The target is phosphocarrier protein from Bacillota.

Target sequence: MKEEVFKVALETGLHARPAGILVKAAGAFKSRIELSAHGRTAPAKSIVGIMGLGAEKGDEVTVKAEGPDEEQAVKAMGAYLTGEKQ

Starting nanobody (VHH) binder, numbered sequentially: EVQLVESGGGLVQAGDSLRLSCTASGRTSSNAFEAWFRQAPGKEREFVSVISLEDGVSDYADSVRGRFSISADSAKNTVYLQMNSLKPEDTAVYYCAVHENVRGGYLNFEEQYDHWGQGTQVTVSS

Predicted complex (target, then binder):
Amino acid sequence: MKEEVFKVALETGLHARPAGILVKAAGAFKSRIELSAHGRTAPAKSIVGIMGLGAEKGDEVTVKAEGPDEEQAVKAMGAYLTGEKQ
Amino acid sequence: EVQLVESGGGLVQAGDSLRLSCTASGRTSSNAFEAWFRQAPGKEREFVSVISLEDGVSDYADSVRGRFSISADSAKNTVYLQMNSLKPEDTAVYYCAVHENVRGGYLNFEEQYDHWGQGTQVTVSS
């Protein structure tokens, strides 16, 4: 199990377009990935859940992954949250 | 303004399949979400499924997961709901709706949706 906290650097927050990109990217991993913010937790592969987190720029998002590619999964999610990937 | 028209409803038997269509006229945002909701007689409207128009990412209510499939044809401005293994409990008026807000929100809450179709009746007999 791998867990890390990232600060959202996306100017508009984790909204429709960035959320869709993140959810699609999460689908490439075999690990079970969860994101948490504002006391809510959602599967990274659930667009309903991710949009419901309401994560804005400057918010902290916890990424937790468990599985054969858990380290790569956490790193990839963090890259999207911090704006390193688009 | 976006106008949504559902079609494909009807009367079918339990175990049958049915495909609903929702065609949008007018321009929607490329990052909008389209969803299906349904309302059975005497019940509140409930979320069925949603798809991102930009990247095709989808999600479902637990009651239909594995039986229903949502897809989009952007060339036709149409979203489809393929309903397989239908049950009498699926009997309802099905509505399509569009969420054009680019900010986060609960996509399974009907309050998030800006535009609604008029609905199409699906009746599943035993």
């Amino acid at each position: 199990m791998k867990e890390e906290v990232f600060k959202v650097a996306l100017e508009t927050g984790l909204h429709a377009r960035p959320a869709g990109i993140l959810v699609k990217a999460a689908g490439a991993f075999k690990s079970r990935i969860e994101l948490s913010a504002h006391g809510r937790t959602a599967p990274a592969k659930s667009i309903v859940g991710i949009m419901g987190l309401g994560a804005e720029k400057g918010d902290e998002v916890t990424v937790k992954a468990e599985g054969p590619d858990e380290e790569q999964a956490v790193k990839a999610m963090g890259a999207y949250l911090t704006g390193e990937k688009q | 303004e976006v106008q949504l028209v559902e079609s494909g409803g009807g009367l079918v038997q339990a175990g049958d399949s049915l495909r609903l269509s929702c065609t949008a006229s007018g321009r929607t945002s490329s990052n909008a979400f389209e969803a299906w909701f349904r309302q059975a007689p005497g019940k509140e409207r409930e979320f069925v499924s949603v798809i991102s128009l930009e990247d095709g990412v989808s999600d479902y209510a637990d009651s239909v997961r594995g039986r229903f499939s949502i897809s989009a044809d952007s060339a036709k401005n149409t979203v489809y709901l393929q309903m397989n293994s239908l049950k009498p409990e699926d009997t309802a008026v099905y509505y399509c709706a569009v969420h054009e807000n680019v900010r986060g929100g609960y996509l399974n809450f009907e309050e998030q949706y800006d535009h609604w179709g008029q609905g199409t009746q699906v009746t599943v007999s035993s």

All structures and binding effects described here are computed predictions, not measurements.

## Variant 1: S58G

The predicted verdict on S58G is essentially unchanged binding. S58, in CDR2, only grazes target I47, and glycine makes no lasting contact. Binder F33 also loses its packing against target A16. The serine side chain appears to contribute little, and the starting design stays.

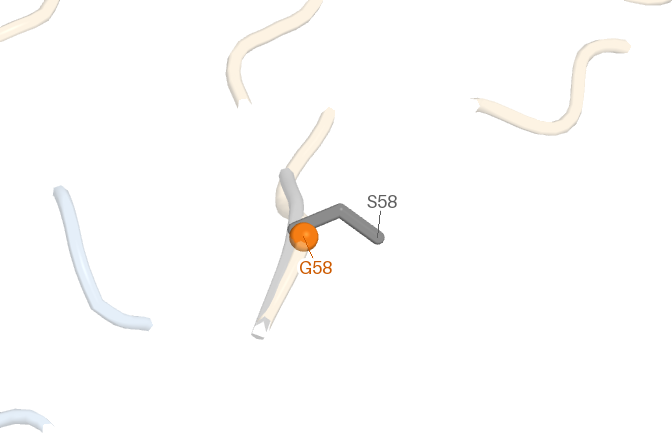
Position 58 in S58G, with no target residue near enough to draw; close-ups show old side chains in gray, new ones in orange and target residues in blue. The close-ups each come from a single predicted structure, whose polar contacts are dashed; the text follows the consensus of the predictions, so the two can differ.

## Variant 2: V102P

V102P is a predicted setback. In CDR3, the backbone of V102 hydrogen-bonds to target H15 and to the backbone of target A16. Proline has no amide hydrogen and restricts the backbone, which may disturb this arrangement. The variant cannot be placed reliably on the target, and valine stays.

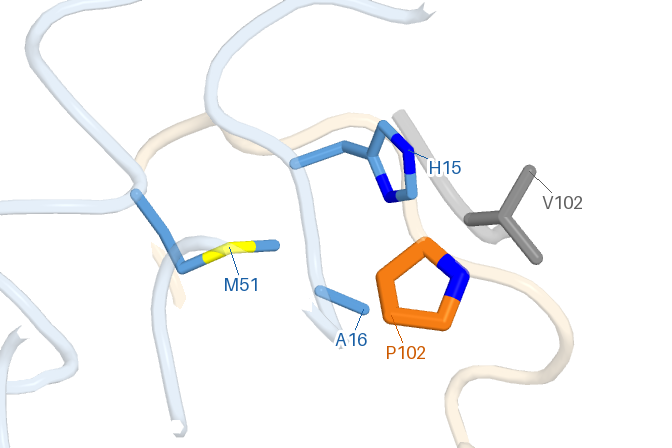
V102P overlaid on the earlier pose, with target H15, A16 and M51.

## Variant 3: V50I+R103Y

For V50I+R103Y, the model expects binding to fall. V50 in CDR2 lightly touches target I47 and V48, while R103 in CDR3 brushes target T12, H15 and M51. The variant adds bulk at 50 and removes a positive charge at 103. With its pose uncertain, neither change can be singled out, and both are dropped.

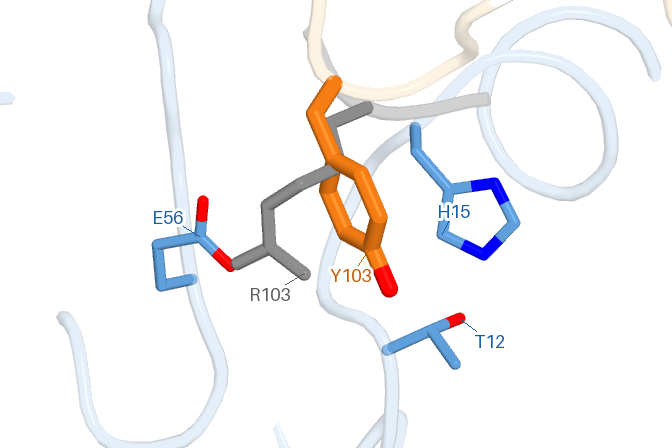
R103Y overlaid on the earlier pose, with target T12, H15 and E56.

## Variant 4: D55Y+D59N

D55Y+D59N is predicted to bind less strongly than the best design so far. Both sites are in CDR2: D55 rests on target G20, and D59 hydrogen-bonds to target S46 and the V48 backbone. Asparagine may be a poorer acceptor there, or tyrosine too bulky at 55, but no dependable pose emerges to tell. Both aspartates stay.

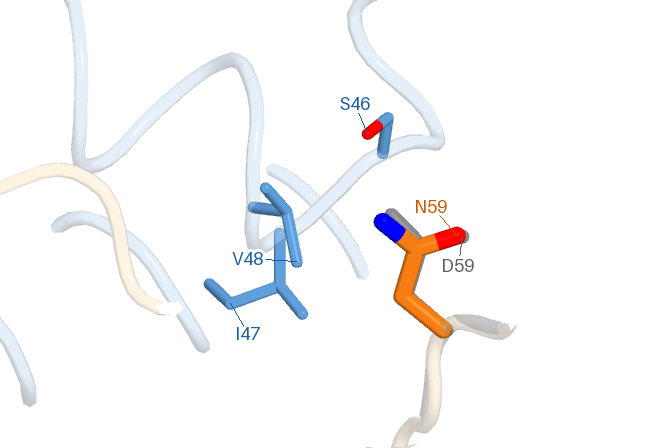
D59N overlaid on the earlier pose, with target S46, I47 and V48.

## Variant 5: G105Y+Y106N+N108G

G105Y+Y106N+N108G probably loses affinity, according to the prediction. All three CDR3 sites contact the target: G105 makes a backbone hydrogen bond with M51, Y106 hydrogen-bonds to R40 and lies against G52, and N108 sits on V48. Moving a glycine and an aromatic ring could reshape the loop. The binding mode becomes uncertain, and the variant is discarded.

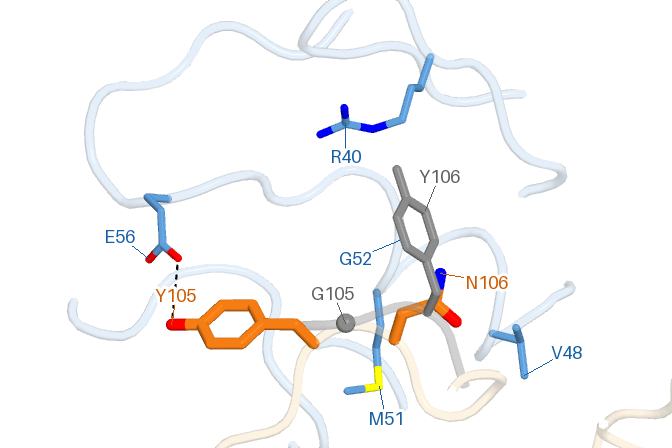
G105Y and Y106N with target R40, V48, M51, G52 and E56.

## Variant 6: N101S+G104P

The computed verdict on N101S+G104P is little change in binding. In CDR3, N101 has no persistent contact, and serine only just reaches target A16. G104 skims target H15 and M51, whereas proline packs against H15. The loop seems to tolerate proline here, but the pair is not carried forward.

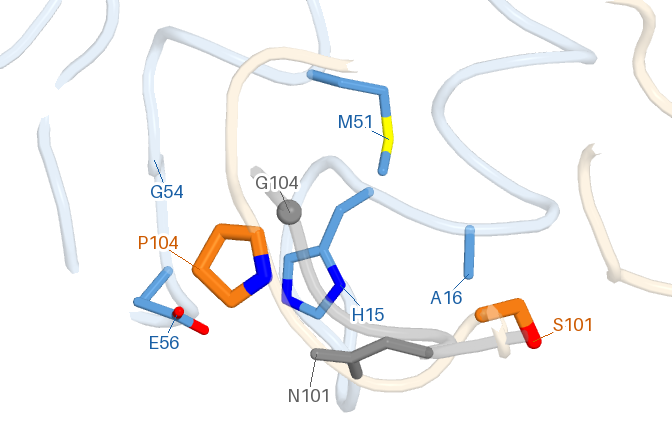
G104P and N101S with target H15, A16, M51, G54 and E56.

## Variant 7: Y106R

Y106R is a predicted improvement. The CDR3 tyrosine's hydrogen bond to target R40 and its packing on R40 and G52 disappear, and arginine finds no steady partner. Elsewhere, binder D55 gains contact with target K24 while binder F33 loses target I47. These contacts do not explain the gain. The variant becomes the best design so far.

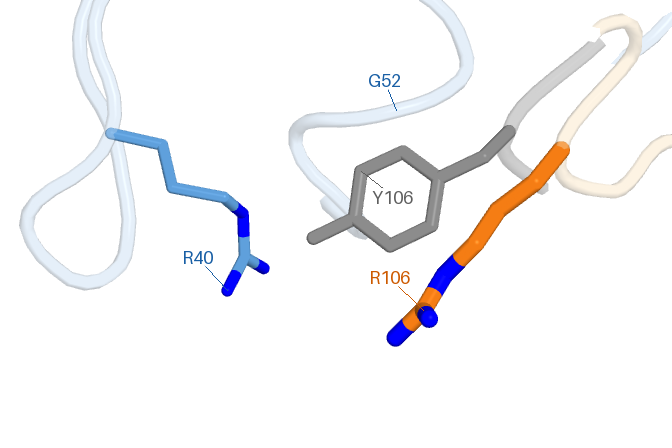
Y106R with target R40 and G52.

## Variant 8: S58R+N108D

For S58R+N108D, the model expects weaker binding. Arginine at CDR2 position 58 loses serine's faint contact with target I47. Aspartate at CDR3 position 108 sits on target V48 just as asparagine does, and binder F33 regains I47. Neither new charge finds a partner, but the cause of the loss is unclear. The pair is dropped.

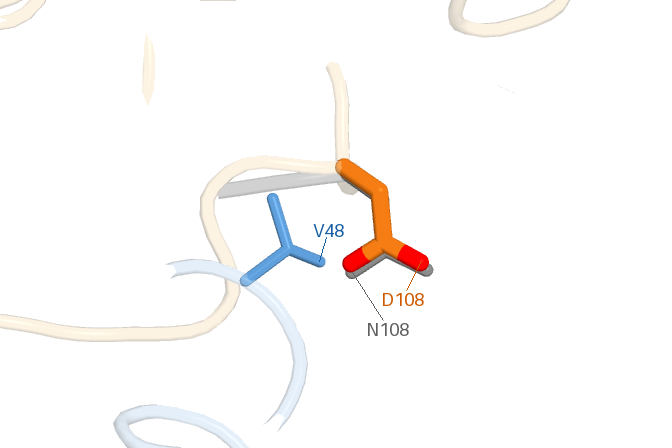
N108D with target V48.

## Variant 9: D55E+S58A

D55E+S58A is predicted to bind more strongly than the best design so far. In CDR2, D55 lies against target K24 and makes a backbone hydrogen bond to it. The longer glutamate instead forms a salt bridge with target R17 and rests on G20. A58 makes no steady contact, and binder F33 recovers target I47. The salt bridge is a plausible cause, though not an isolated one. Both mutations are kept.

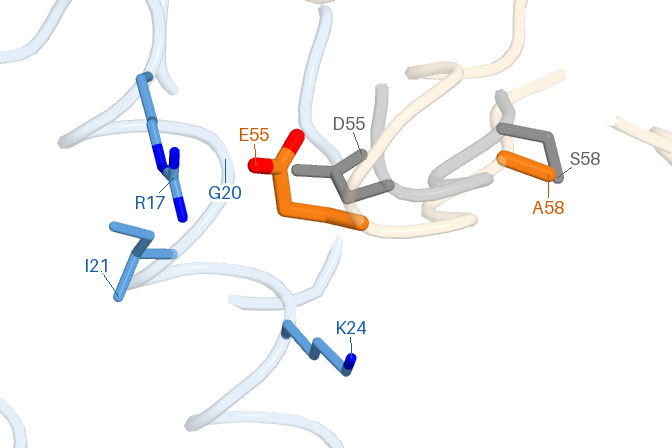
D55E and S58A with target R17, G20, I21 and K24.

## Variant 10: L107V

The prediction for L107V is a probable loss in affinity. L107, in CDR3, packs against target I47 and M51. Valine touches V48 and M51 but no longer I47. The shorter, beta-branched side chain presumably fills this hydrophobic patch less well, and leucine stays.

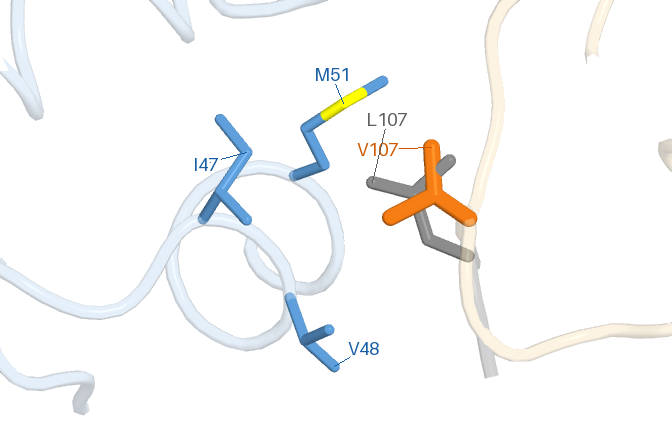
L107V with target I47, V48 and M51.

## Variant 11: S52H

The predicted verdict on S52H is improved binding. S52 in CDR2 has no regular contact, while histidine just reaches target A16 and R17. Binder N31 now hydrogen-bonds to the R17 backbone, binder E54 packs against R17, and binder E55 moves its salt bridge from R17 to target K24. Histidine may therefore act mainly by arranging its neighbours. It is carried forward.

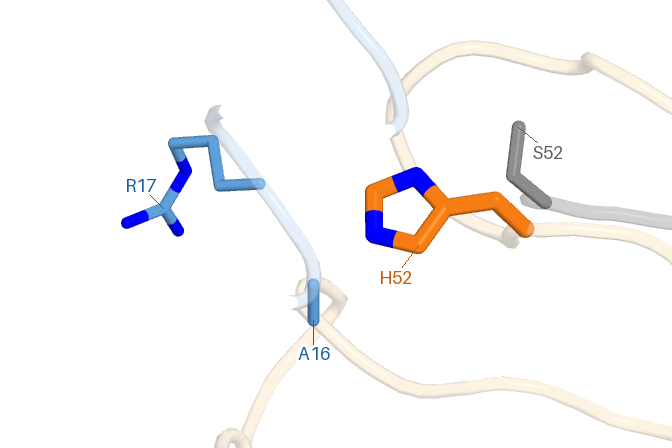
S52H with target A16 and R17.

## Variant 12: V57I

V57I comes out as a predicted setback. Both residues at this CDR2 position pack against target V23, K24 and I47. Binder D59 even gains contact with I47, and binder G104 a backbone hydrogen bond to target H15. The contacts do not account for the loss, though the site may have little room beyond valine, which stays.

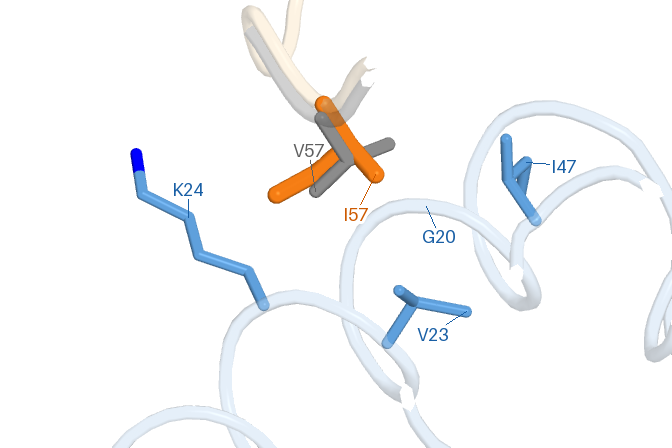
V57I with target G20, V23, K24 and I47.

## Variant 13: E100Q+N101R+R103K

For E100Q+N101R+R103K, the model expects binding to rise. In CDR3, position 100 stays clear of the target, and R101 grazes target A16. R103 by now has a salt bridge with target E56 and a hydrogen bond to the T12 backbone. Lysine keeps only the salt bridge and packs against H15 and E56, while binder L107 loses target I47 and V48. A more positive loop may suit the area around E56, but no single mutation can be credited. All three are kept.

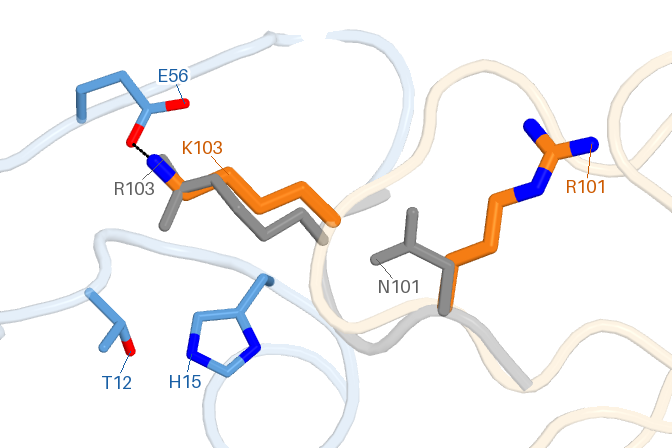
R103K and N101R with target T12, H15 and E56.

## Variant 14: T28I+E34M+Q112Y

T28I+E34M+Q112Y is expected to bind less strongly than the best design so far. CDR1 positions 28 and 34 have no steady contact before or after, and Y112 in CDR3 newly brushes target M51. Binder H52, V57 and L107 gain packing on target R17, G20 and I47 respectively, while binder K103 loses its packing on target E56. These shifts offer no clear explanation, and the variant is dropped.

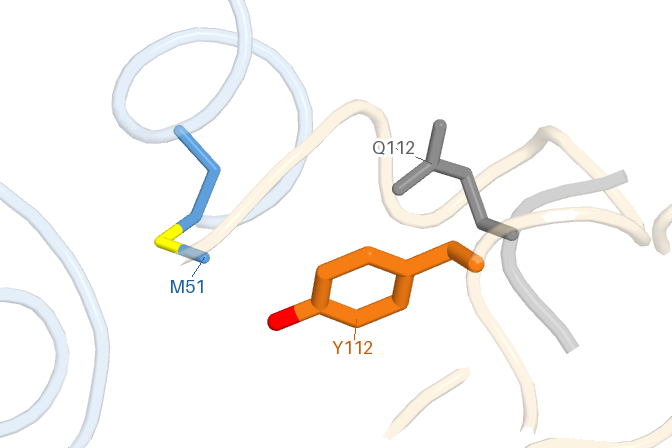
Q112Y with target M51.

## Variant 15: H52S+V57F

H52S+V57F probably suffers a large loss in affinity, by the model's estimate. In CDR2, it removes the histidine beside target A16 and R17 and puts a large ring where valine meets target V23, K24 and I47. No reliable pose results. Histidine is already favored over serine, and the smaller V57I step is unfavorable, so both mutations may contribute. Neither is kept.

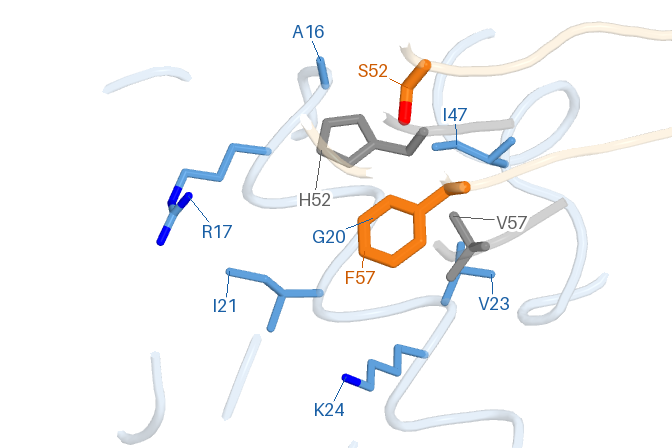
V57F and H52S with target A16, R17, G20, I21, V23, K24 and I47.

## Variant 16: S29L+V102P+G105A

The computed verdict on S29L+V102P+G105A is reduced binding. Position 29 in CDR1 stays off the target. In CDR3, position 102 still grazes target H15 and A16, and 105 still grazes M51 and G52. Binder K103 loses its packing on target E56. Proline and alanine both restrict the backbone, which might hinder the loop's fit, but their effects are not separated. The variant is discarded.

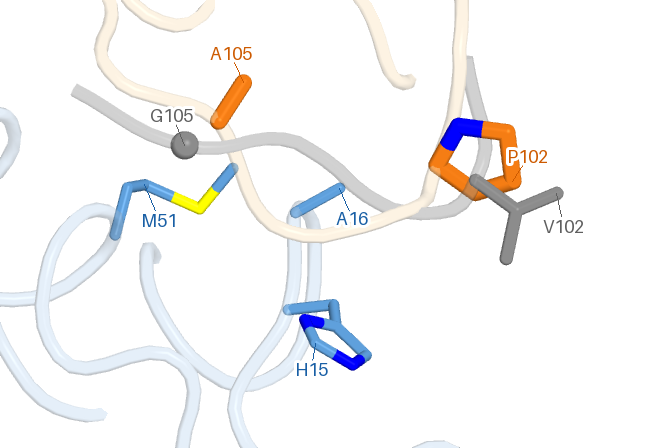
V102P and G105A with target H15, A16 and M51.

## Variant 17: V50K+V102I+R106M

V50K+V102I+R106M is predicted to be a major setback. In CDR3, V102 lightly touches target H15 and A16, and R106 lies near the like-charged target R40. Methionine would remove that repulsion, but lysine at CDR2 position 50 brings a charge beside hydrophobic target I47 and V48. That is a plausible liability, though the pose is too uncertain to confirm it. All three are dropped.

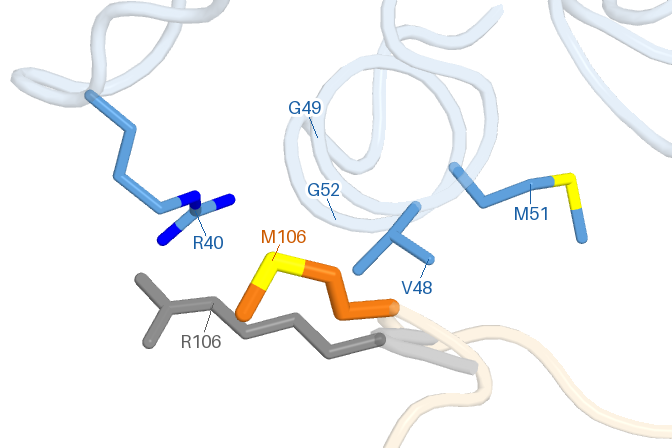
R106M overlaid on the earlier pose, with target R40, V48, G49, M51 and G52.

## Variant 18: T28I

For T28I alone, the model expects binding to fall. Neither residue at this CDR1 position makes a lasting target contact, so the interface gives no explanation. The mutation may also account for some of the loss in variant 14. Threonine stays.

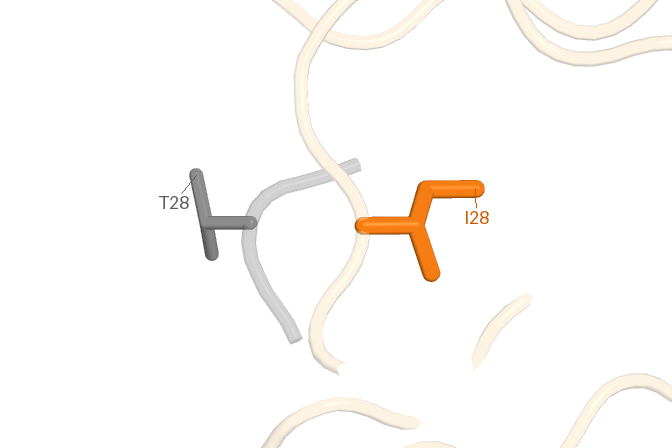
T28I, with no target residue near enough to draw.

## Variant 19: K103R+N108D

K103R+N108D is predicted to bind more strongly than the best design so far. Back at CDR3 position 103, arginine keeps the salt bridge with target E56 and the contact with H15, adds packing on T12, and hydrogen-bonds to the E11 backbone. D108 sits on target V48 as asparagine does, and binder L107 regains target I47. Arginine's additional hydrogen-bond donors may explain the gain, but N108D is never tested alone and also appears in the weaker variant 8. Both are kept.

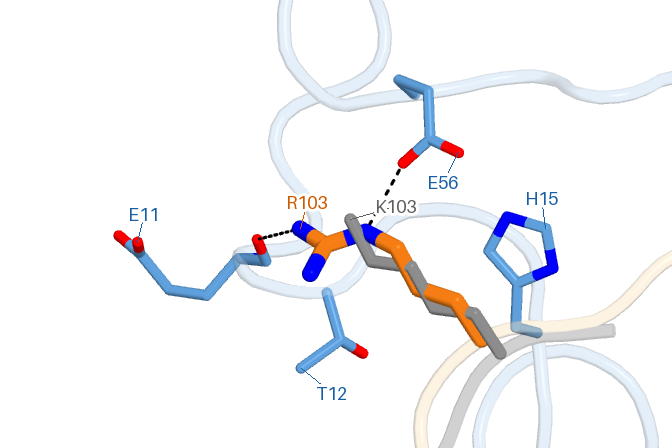
K103R with target E11, T12, H15 and E56.

## What the target wants

Variant 19 is the best design overall, with a confidently modelled interface and far better predicted binding than the start. It carries S52H+D55E+S58A+E100Q+N101R+Y106R+N108D.

Final sequence: EVQLVESGGGLVQAGDSLRLSCTASGRTSSNAFEAWFRQAPGKEREFVSVIHLEEGVADYADSVRGRFSISADSAKNTVYLQMNSLKPEDTAVYYCAVHQRVRGGRLDFEEQYDHWGQGTQVTVSS

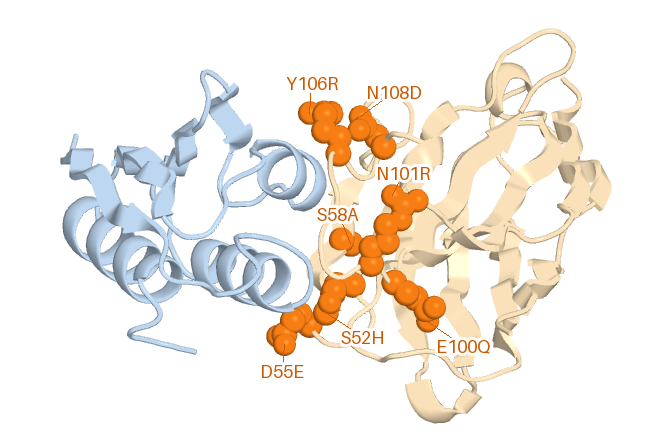
The final complex, with the target in pale blue, the binder in pale orange and side chains that differ from the start as orange spheres.

The predictions favor hydrophobic side chains over target I47, V48 and M51, supplied by binder F33, framework F47 and L107, with leucine preferred to valine at 107. Binder V57 covers target V23, K24 and I47, and does better than isoleucine.

Around this patch, the favored designs match the target's charges. Binder E54 pairs with target R17, which binder N31 and H52 also contact, and binder E55 pairs with target K24. Binder D59 accepts hydrogen bonds from target S46 and the I47 and V48 backbone. Binder 103 suits a positive side chain facing target E56, with arginine also reaching the E11 backbone. Arginine is preferred to tyrosine at binder 106, for reasons the contacts leave open.

In the binder, the predictions argue against proline at 102, extra bulk at 57 and isoleucine at 28. Lysine at 50, asparagine at 59, tyrosine at 103 and replacements for G105 also look risky, although each appears only alongside other mutations.